Biochemist: The target is response regulator rcp1: MSLEEIGRAAEFLLVEDNPGDVRLTKEALTESKVKNNLNVVGDGEEAMAFLKRQGKYAEAPRPDVILLDLNLPKKNGREVLEEIKADPSLKRIPVVIITSSEAEQDVLKTYDLHVNCYVNKPVDLEQFIKVVQSIETFWLTIVKLPSEIA

The starting minibinder is: SPPVFKIRFNTEGLPREEVEKIAKKILKDLGGKPEDFEEAEEEPEYESKNSVVLTKDGLLIVYFPSR

Backbone model:
């Protein structure tokens, strides 16, 4: 059963420090046909605090999808991904890696991290809309799959 | 030259028939035609239009070369 069929909003966590990219992501999600809430954190330390519901994030929702920029201040995106995949309560959340280049993707392959999705960083609203639309179709459709697959 | 705008989905562990259904739905949502879905041995470096490729090793790639 999809999130849309049960009536609750899809919870997105965006880990991104660039205010322009945050605004474009918000606008793209406004264009989405899927009811959604966007939660934003600006660095890797905040991302882990949000995911572990620590401190000011004690009331934070569990994300349905994590949008993770690799280029973050403090704790970088690879480190965040490693911590997510090492935590049994978090490792099943789909992670979308937002990268600026193919070279960044190759670095993650070197670390043998299981990455669910890679996206070239969008540069305009149309690209952000296409990314959001594709992610929603892929993961929200997959959520409907029989349990023996998931 | 600038990077091609695309999304790569890892389809490991998913039934191929379901991946193909998802691929065609993504393609339709992008305004693509059925012939714009293709299967390939390896990831193409470039596509000239909105398209979806499924590689032999299970990588589903969605291309958006320009608006």
């Amino acid at each position: 059963m999809s999130l849309e069929e049960i009536g609750r909003a899809a919870e997105f966590l965006l880990v991104e420090d660039n205010p322009g990219d945050v605004r474009l992501t918000k606008e793209a999600l406004t264009e989405s046909k899927v009811k959604n809430n966007l939660n934003v954190v600006g660095d890797g330390e905040e991302a882990m605090a949000f995911l572990k519901r620590q401190g000011k994030y004690a009331e934070a929702p569990r994300p349905d999808v994590i949008l993770l920029d690799l280029n973050l201040p403090k704790k970088n995106g690879r480190e965040v991904l490693e911590e997510i995949k090492a935590d049994p309560s978090l490792k099943r959340i789909p992670v979308v890696i937002i990268t600026s280049s193919e070279a960044e993707q190759d670095v993650l392959k070197t670390y043998d991290l299981h990455v669910n999705c890679y996206v070239n960083k969008p540069v305009d609203l149309e690209q952000f809309i296409k990314v959001v639309q594709s992610i929603e179709t892929f993961w929200l459709t997959i959520v409907k799959l029989p349990s023996e697959i998931a | 030259s600038p990077p091609v705008f695309k999304i790569r989905f890892n389809t490991e562990g998913l039934p191929r028939e379901e991946v193909e259904k998802i691929a065609k739905k993504i393609l339709k949502d992008l305004g693509g035609k059925p012939e714009d879905f293709e299967e390939a041995e390896e990831e193409p470096e470039y596509e000239s239009k909105n398209s979806v490729v499924l590689t032999k090793d299970g990588l589903l790639i969605v291309y958006f070369p320009s608006r």

Structural biologist: All the structures and binding outcomes here are computed rather than measured.

Biochemist: F5L with L14Y in the binder: good idea or bad idea for binding?

Structural biologist: Neither, really. Predicted binding holds steady, so the start remains the reference, the design to beat. Of the residues I name, those above 100 are the target's and the rest the binder's. On the first strand, L5 keeps N120, Q127 and V131 but loses P122. In the following loop, Y14 rests on I142 and L145, where leucine only grazed the target.

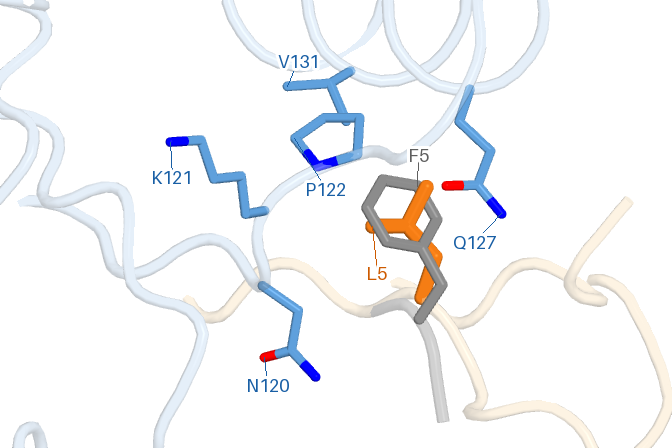
F5L near target N120, P122, Q127 and V131, with the old side chain gray, the new orange and target residues blue. Here and below, any dashes link polar atoms that lie close in one sampled model; the description keeps to bonds found in a majority of the models.

Biochemist: If K6R, L14K and L30S were made, would binding suffer?

Structural biologist: Yes, it is predicted to. R6 retains the salt bridge to E102 and K14 gains hydrogen bonds to the target's backbone, but the small, polar S30 on the first helix loses leucine's packing against K130. That loss may contribute.

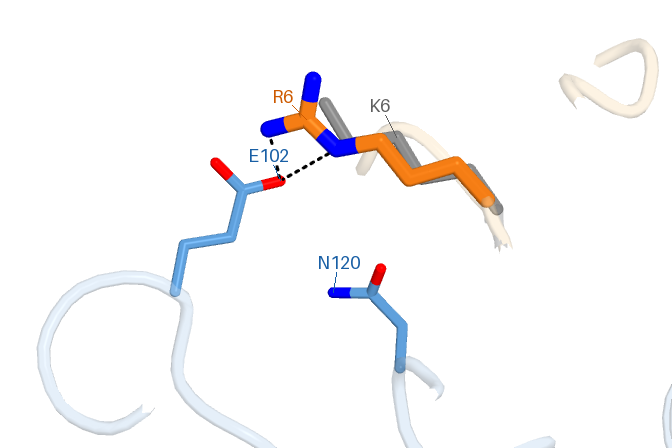
K6R with target E102 and N120.

Biochemist: How do F5T, D29E and F64L affect recognition of the target?

Structural biologist: Predicted recognition improves, and this becomes the reference. T5 trades some packing for a hydrogen bond to Q127. On the helix, the longer E29 keeps the hydrogen bond to T137 and now also leans on it. On the fourth strand, L64 stays against K130 and adds a backbone hydrogen bond to Q127. Any of these could help.

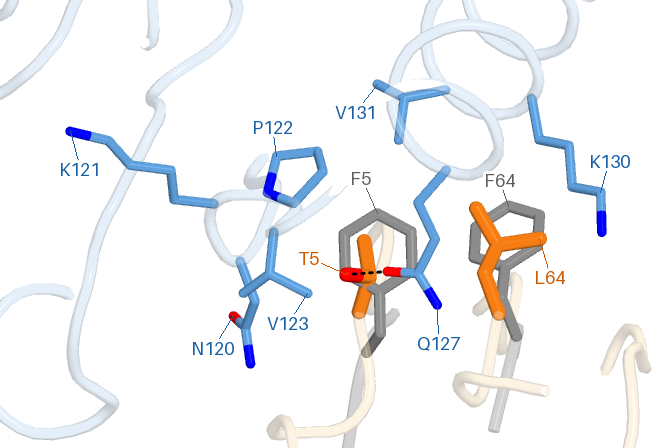
F5T and F64L with target P122, Q127, K130 and V131.

Biochemist: True or false: F9Y with L64F would boost affinity.

Structural biologist: False; predicted affinity goes down. F9, on the first strand, sits among C117, S134, I135, F138 and W139. Tyrosine adds hydrogen bonds to S134 and I135, but these may not repay burying a hydroxyl in a mostly hydrophobic pocket. F64 also gives up the bond to Q127.

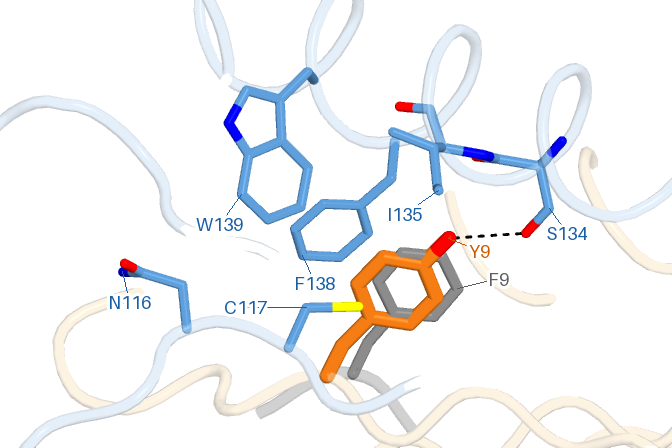
F9Y with target C117, S134, I135, F138 and W139.

Biochemist: Is binding lost with F9Y, L14F and L64F?

Structural biologist: Yes, predicted binding declines sharply. Y9 and F64 behave much as in the previous trial, and binder R8 comes near the like-charged K109. The extra edit, L14F, preserves contact with I142, so its own contacts don't explain the steeper fall.

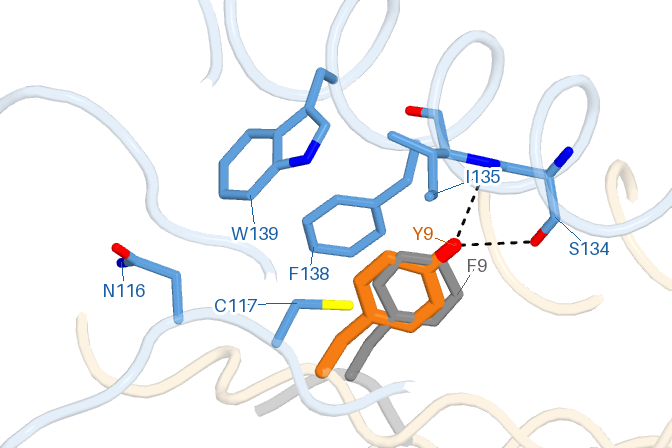
F9Y beside target C117, S134, I135 and F138.

Biochemist: L14Y with K21E: good idea or bad idea?

Structural biologist: Good idea; predicted affinity rises, and both edits enter the reference. Y14 lies against I142 as leucine did, and helix position 21 has no lasting target contact before or after. The contacts leave this gain unexplained.

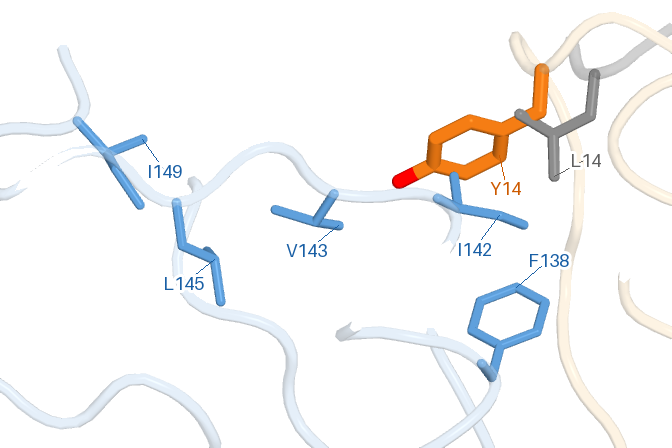
L14Y with target F138, I142 and L145.

Biochemist: If T11V and E47R were made, would binding suffer?

Structural biologist: Yes, severely, in the prediction. V11 still meets F138, and loop position 47 stays off the target, yet binder Y14, I22 and K25 lose I142, T141 and T137, respectively. Removing threonine's hydroxyl or reversing the charge might disturb how the loop and helix sit.

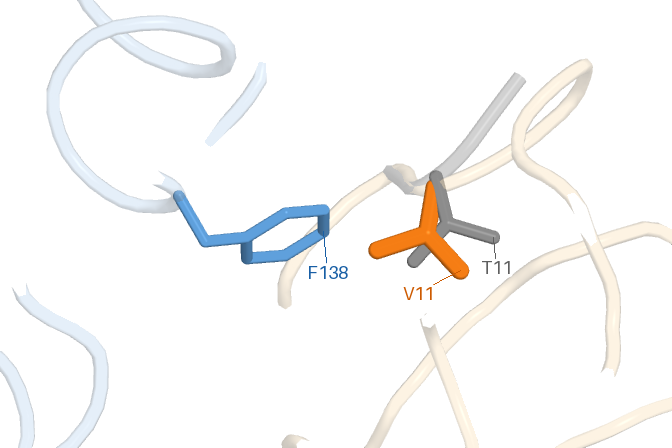
T11V beside target F138, with the old binder laid onto the new pose.

Biochemist: What do P44G and E47R do to recognition?

Structural biologist: Predicted recognition suffers. Neither loop position steadily touches the target in either form, although L64 loses its bond to Q127. An indirect effect is plausible, such as glycine loosening a loop that proline stiffens.

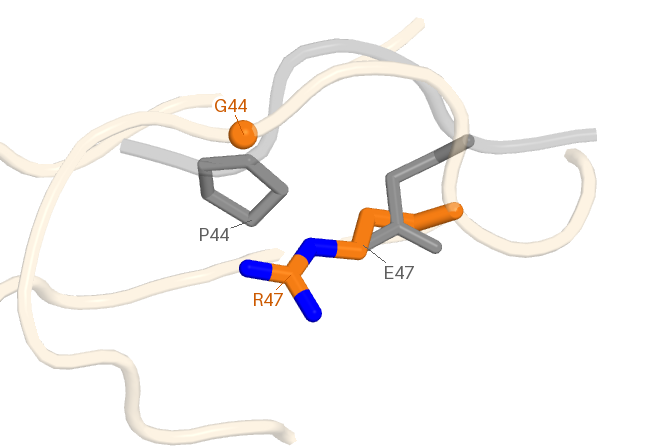
P44G and E47R, with no target residue close enough to draw.

Biochemist: True or false: Y14L with E29L would raise affinity.

Structural biologist: False; computed affinity falls. L14 keeps I142 and adds F138, while binder T11 and L60 lose F138. L29 rests on Q133 but cannot replace glutamate's hydrogen bond to T137, which may be part of the cost.

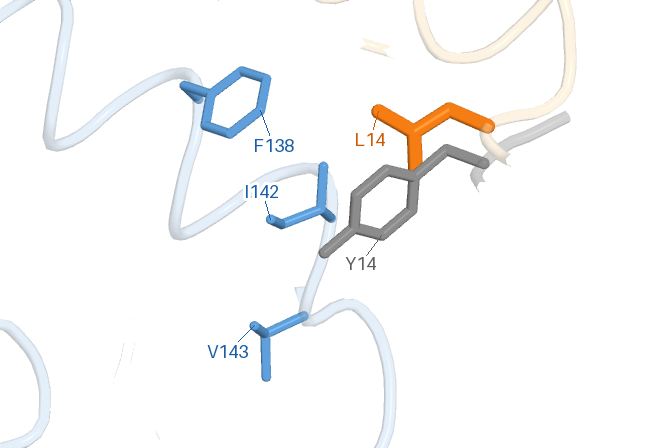
Y14L with target F138, I142 and V143.

Biochemist: Is binding lost with F9W and N10T?

Structural biologist: Yes, predicted binding falls steeply, and the binder cannot be placed reliably. In the reference, F9 fills its pocket and N10 pairs backbones with N116. Tryptophan may be too bulky there, but N10T could share the blame.

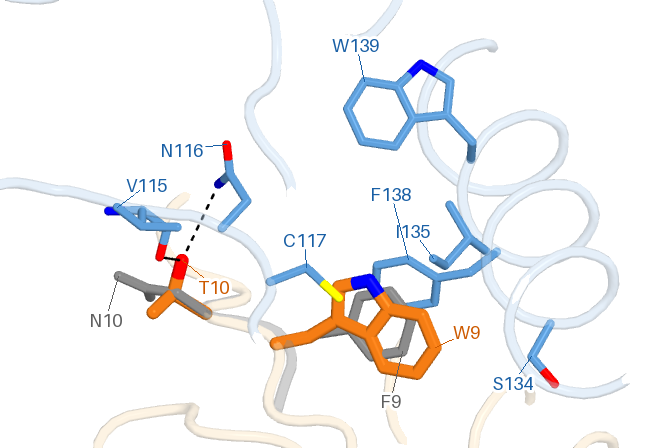
F9W and N10T with target N116, C117, F138 and W139.

Biochemist: F9S with L64G: good idea or bad idea?

Structural biologist: Bad idea; predicted binding drops greatly, again with no trustworthy pose. Serine removes the ring that meets C117, I135, F138 and W139, and glycine removes the side chain lying on K130 and V131. Probably too little hydrophobic surface remains.

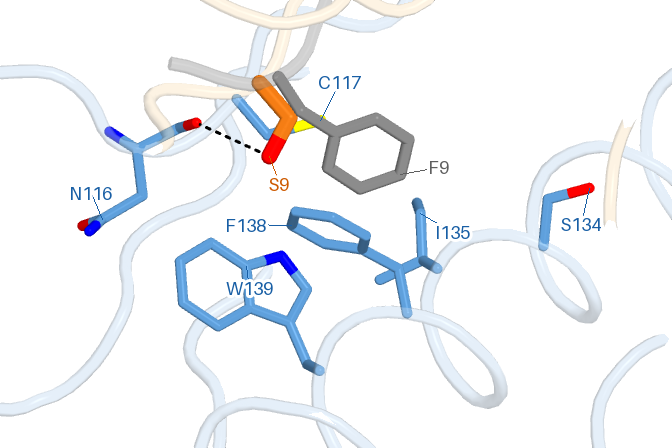
F9S with target C117, I135, F138 and W139.

Biochemist: If T5I, F9Y and L64F were made, would binding suffer?

Structural biologist: Yes, a large loss is predicted. I5 and F64 make packing contacts but forfeit the hydrogen bonds to Q127, and Y9 merely brushes F138. The pose shifts: binder K6 pairs with Y118 instead of N120, which V4 takes over. The strand appears to slip out of register.

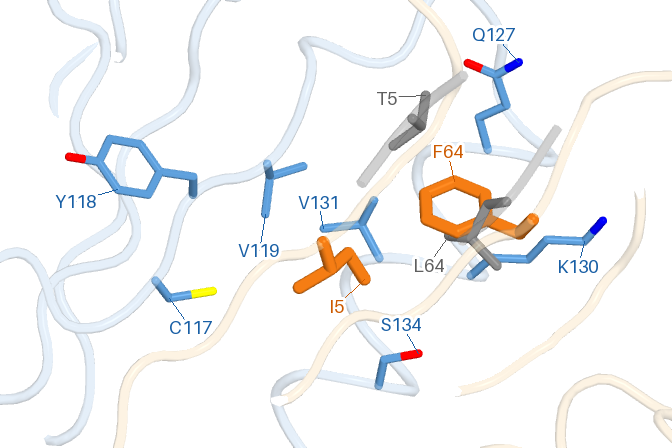
T5I and L64F near target V119, Q127 and V131, with the old binder laid onto the new pose.

Biochemist: Help me understand the effect of Y14H and I22Y on recognition.

Structural biologist: Modelled recognition suffers badly. Helix residue I22 fits against F138, T141 and I142, whereas Y22 meets I135 and F138, and H14 moves from I142 to F138. The pose shifts, and binder K25, I26 and E29 lose contacts with T137. The larger ring at 22 may displace the helix.

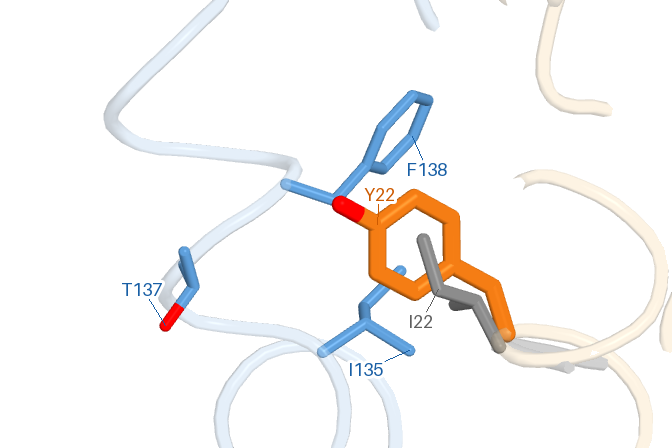
I22Y near target I135, T137 and F138, with the old binder laid onto the new pose.

Biochemist: True or false: K25A, P65Y and S66P would boost affinity.

Structural biologist: False; predicted affinity stays level, and the reference stands. A25 gives up most of lysine's contact with T137, while binder I26 gains S134. Tail positions 65 and 66 only skim the target either way. K25's packing seems dispensable in this combination.

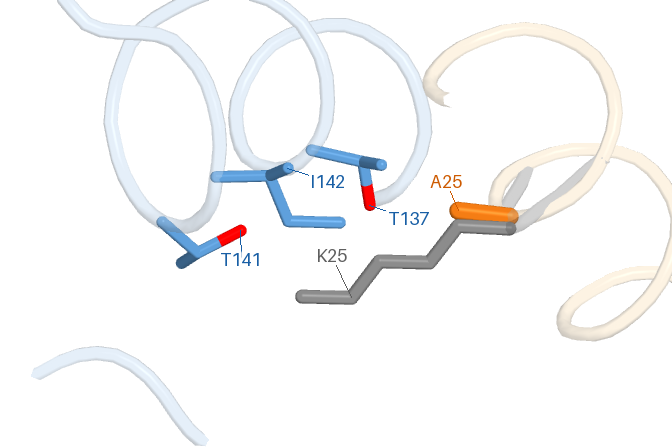
K25A with target T137, T141 and I142.

Biochemist: Is binding lost with T5P, F9Y and T11V?

Structural biologist: Yes, computed binding declines heavily. P5 lacks the hydroxyl to bond with Q127, Y9 again brings a polar group into the pocket, and V11 keeps F138. Binder K25 and E29 also lose interactions with T137. Every trial with Y9 fares worse, though none isolates it.

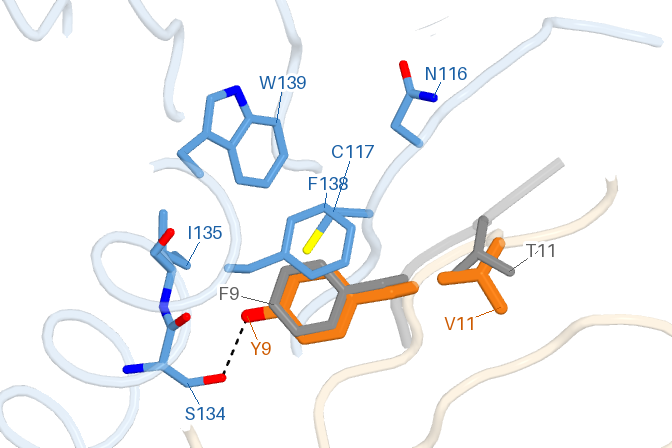
F9Y and T11V with target S134, I135, F138 and W139.

Biochemist: L59Y with S66P: good idea or bad idea?

Structural biologist: Good idea; predicted affinity rises, and both join the reference. On the fourth strand, Y59 makes a glancing contact with Y118 that leucine lacked, while P66, like serine, just grazes Q127. Binder R8 now packs against Y118, and I26 against S134. Y59 might steady R8, but the edits can't be credited separately.

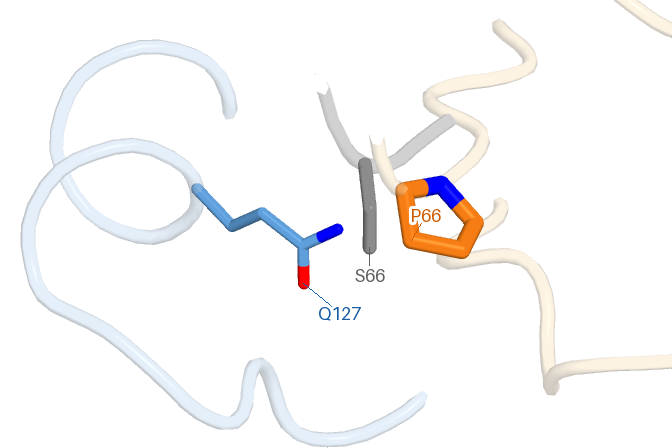
S66P with target Q127.

Biochemist: If K6Y and P15R were made, would binding suffer?

Structural biologist: Yes, it is expected to suffer greatly. Y6 keeps the backbone pairing with N120 and bonds to Q105, but the salt bridge to E102 disappears, as does R8's. Loop position 15 stays clear of the target. Leaving E102 without its positive partners is a likely cause.

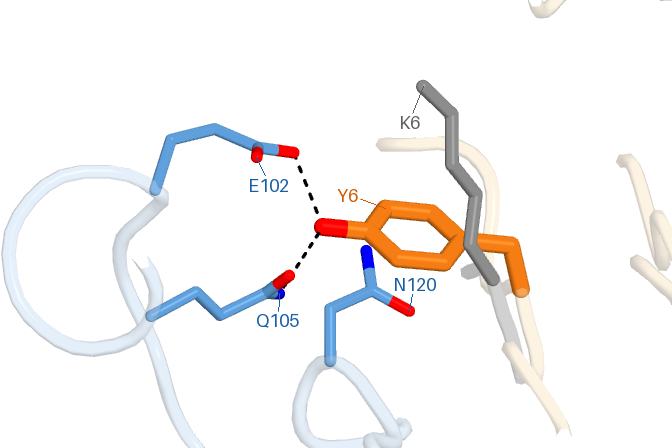
K6Y with target E102, Q105 and N120.

Biochemist: How does recognition respond to E12D, P44G and S51I?

Structural biologist: It is predicted to be far poorer. The shorter D12 loses a faint loop contact with H114, G44 remains off the target, and I51 on the third strand newly grazes F138. Binder L60 loses F138, and E29 its bond to T137. The edited residues' own contacts hardly explain so large a drop.

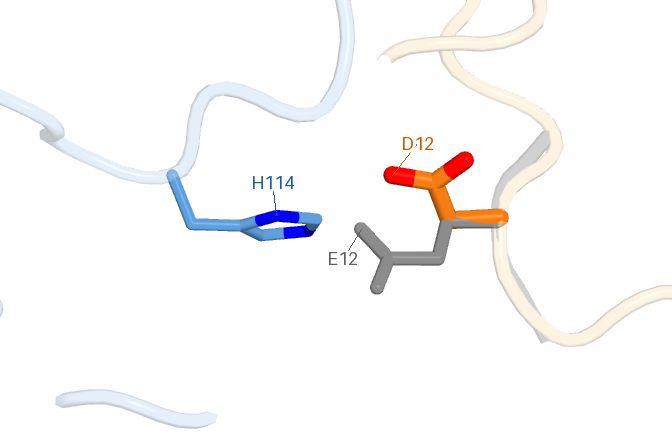
E12D with target H114.

Biochemist: True or false: I7M, L60Y and L64Q would boost affinity.

Structural biologist: False; predicted affinity plunges. M7 keeps V119 and V131 and adds S134, but Y60 leaves F138, and Q64 leaves Q127 and K130. R8's salt bridge to E102 also goes. Losing the fourth strand's grip probably outweighs a new salt bridge from binder E43 to K109.

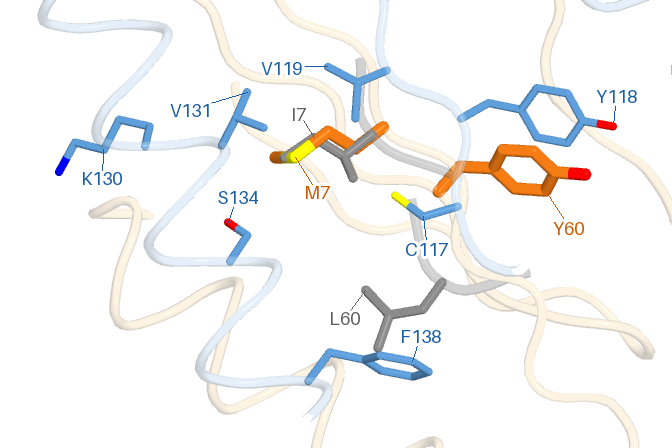
I7M and L60Y with target V119, V131, S134 and F138.

Biochemist: Which design comes out best?

Structural biologist: The one carrying F5T, L14Y, K21E, D29E, L59Y, F64L and S66P. Its interface is confidently modelled, and it is predicted to bind far better than the start: SPPVTKIRFNTEGYPREEVEEIAKKILKELGGKPEDFEEAEEEPEYESKNSVVLTKDGYLIVYLPPR

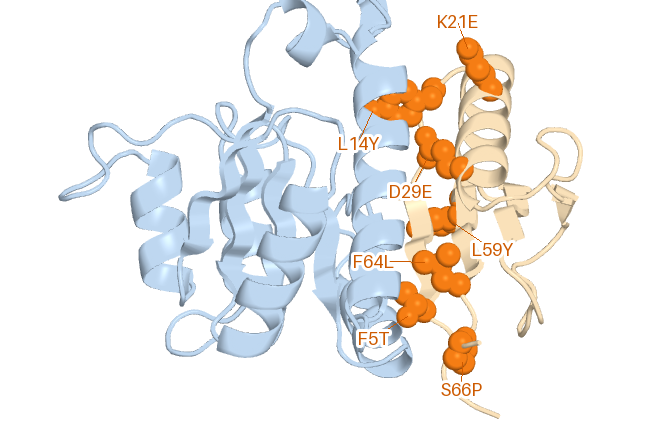
The final complex, with the target pale blue, the binder pale orange and side chains that differ from the start as orange spheres.

Biochemist: So what does this target want from a binder?

Structural biologist: The predictions favor a strand whose positions 6, 8 and 10 pair backbones with target N120, Y118 and N116. It carries positive side chains at 6 and 8 for E102, isoleucine at 7 for V119 and V131, and phenylalanine at 9 for the hydrophobic pocket. Around it, they favor T11, I22 and L60 against F138, tyrosine at 14 against I142, and leucines at 30 and 64 against K130, with hydrogen bonds from T5 to Q127 and from E29 to T137.

Since the edits come in groups, individual causes remain inferences. Still, the predictions argue against resizing F9 or making it polar, neutralizing position 6, putting tyrosine at 22 or 60, and placing tiny or polar residues at 30 or 64. Combinations containing P44G or E47R also fare worse, so even loops away from the target deserve care.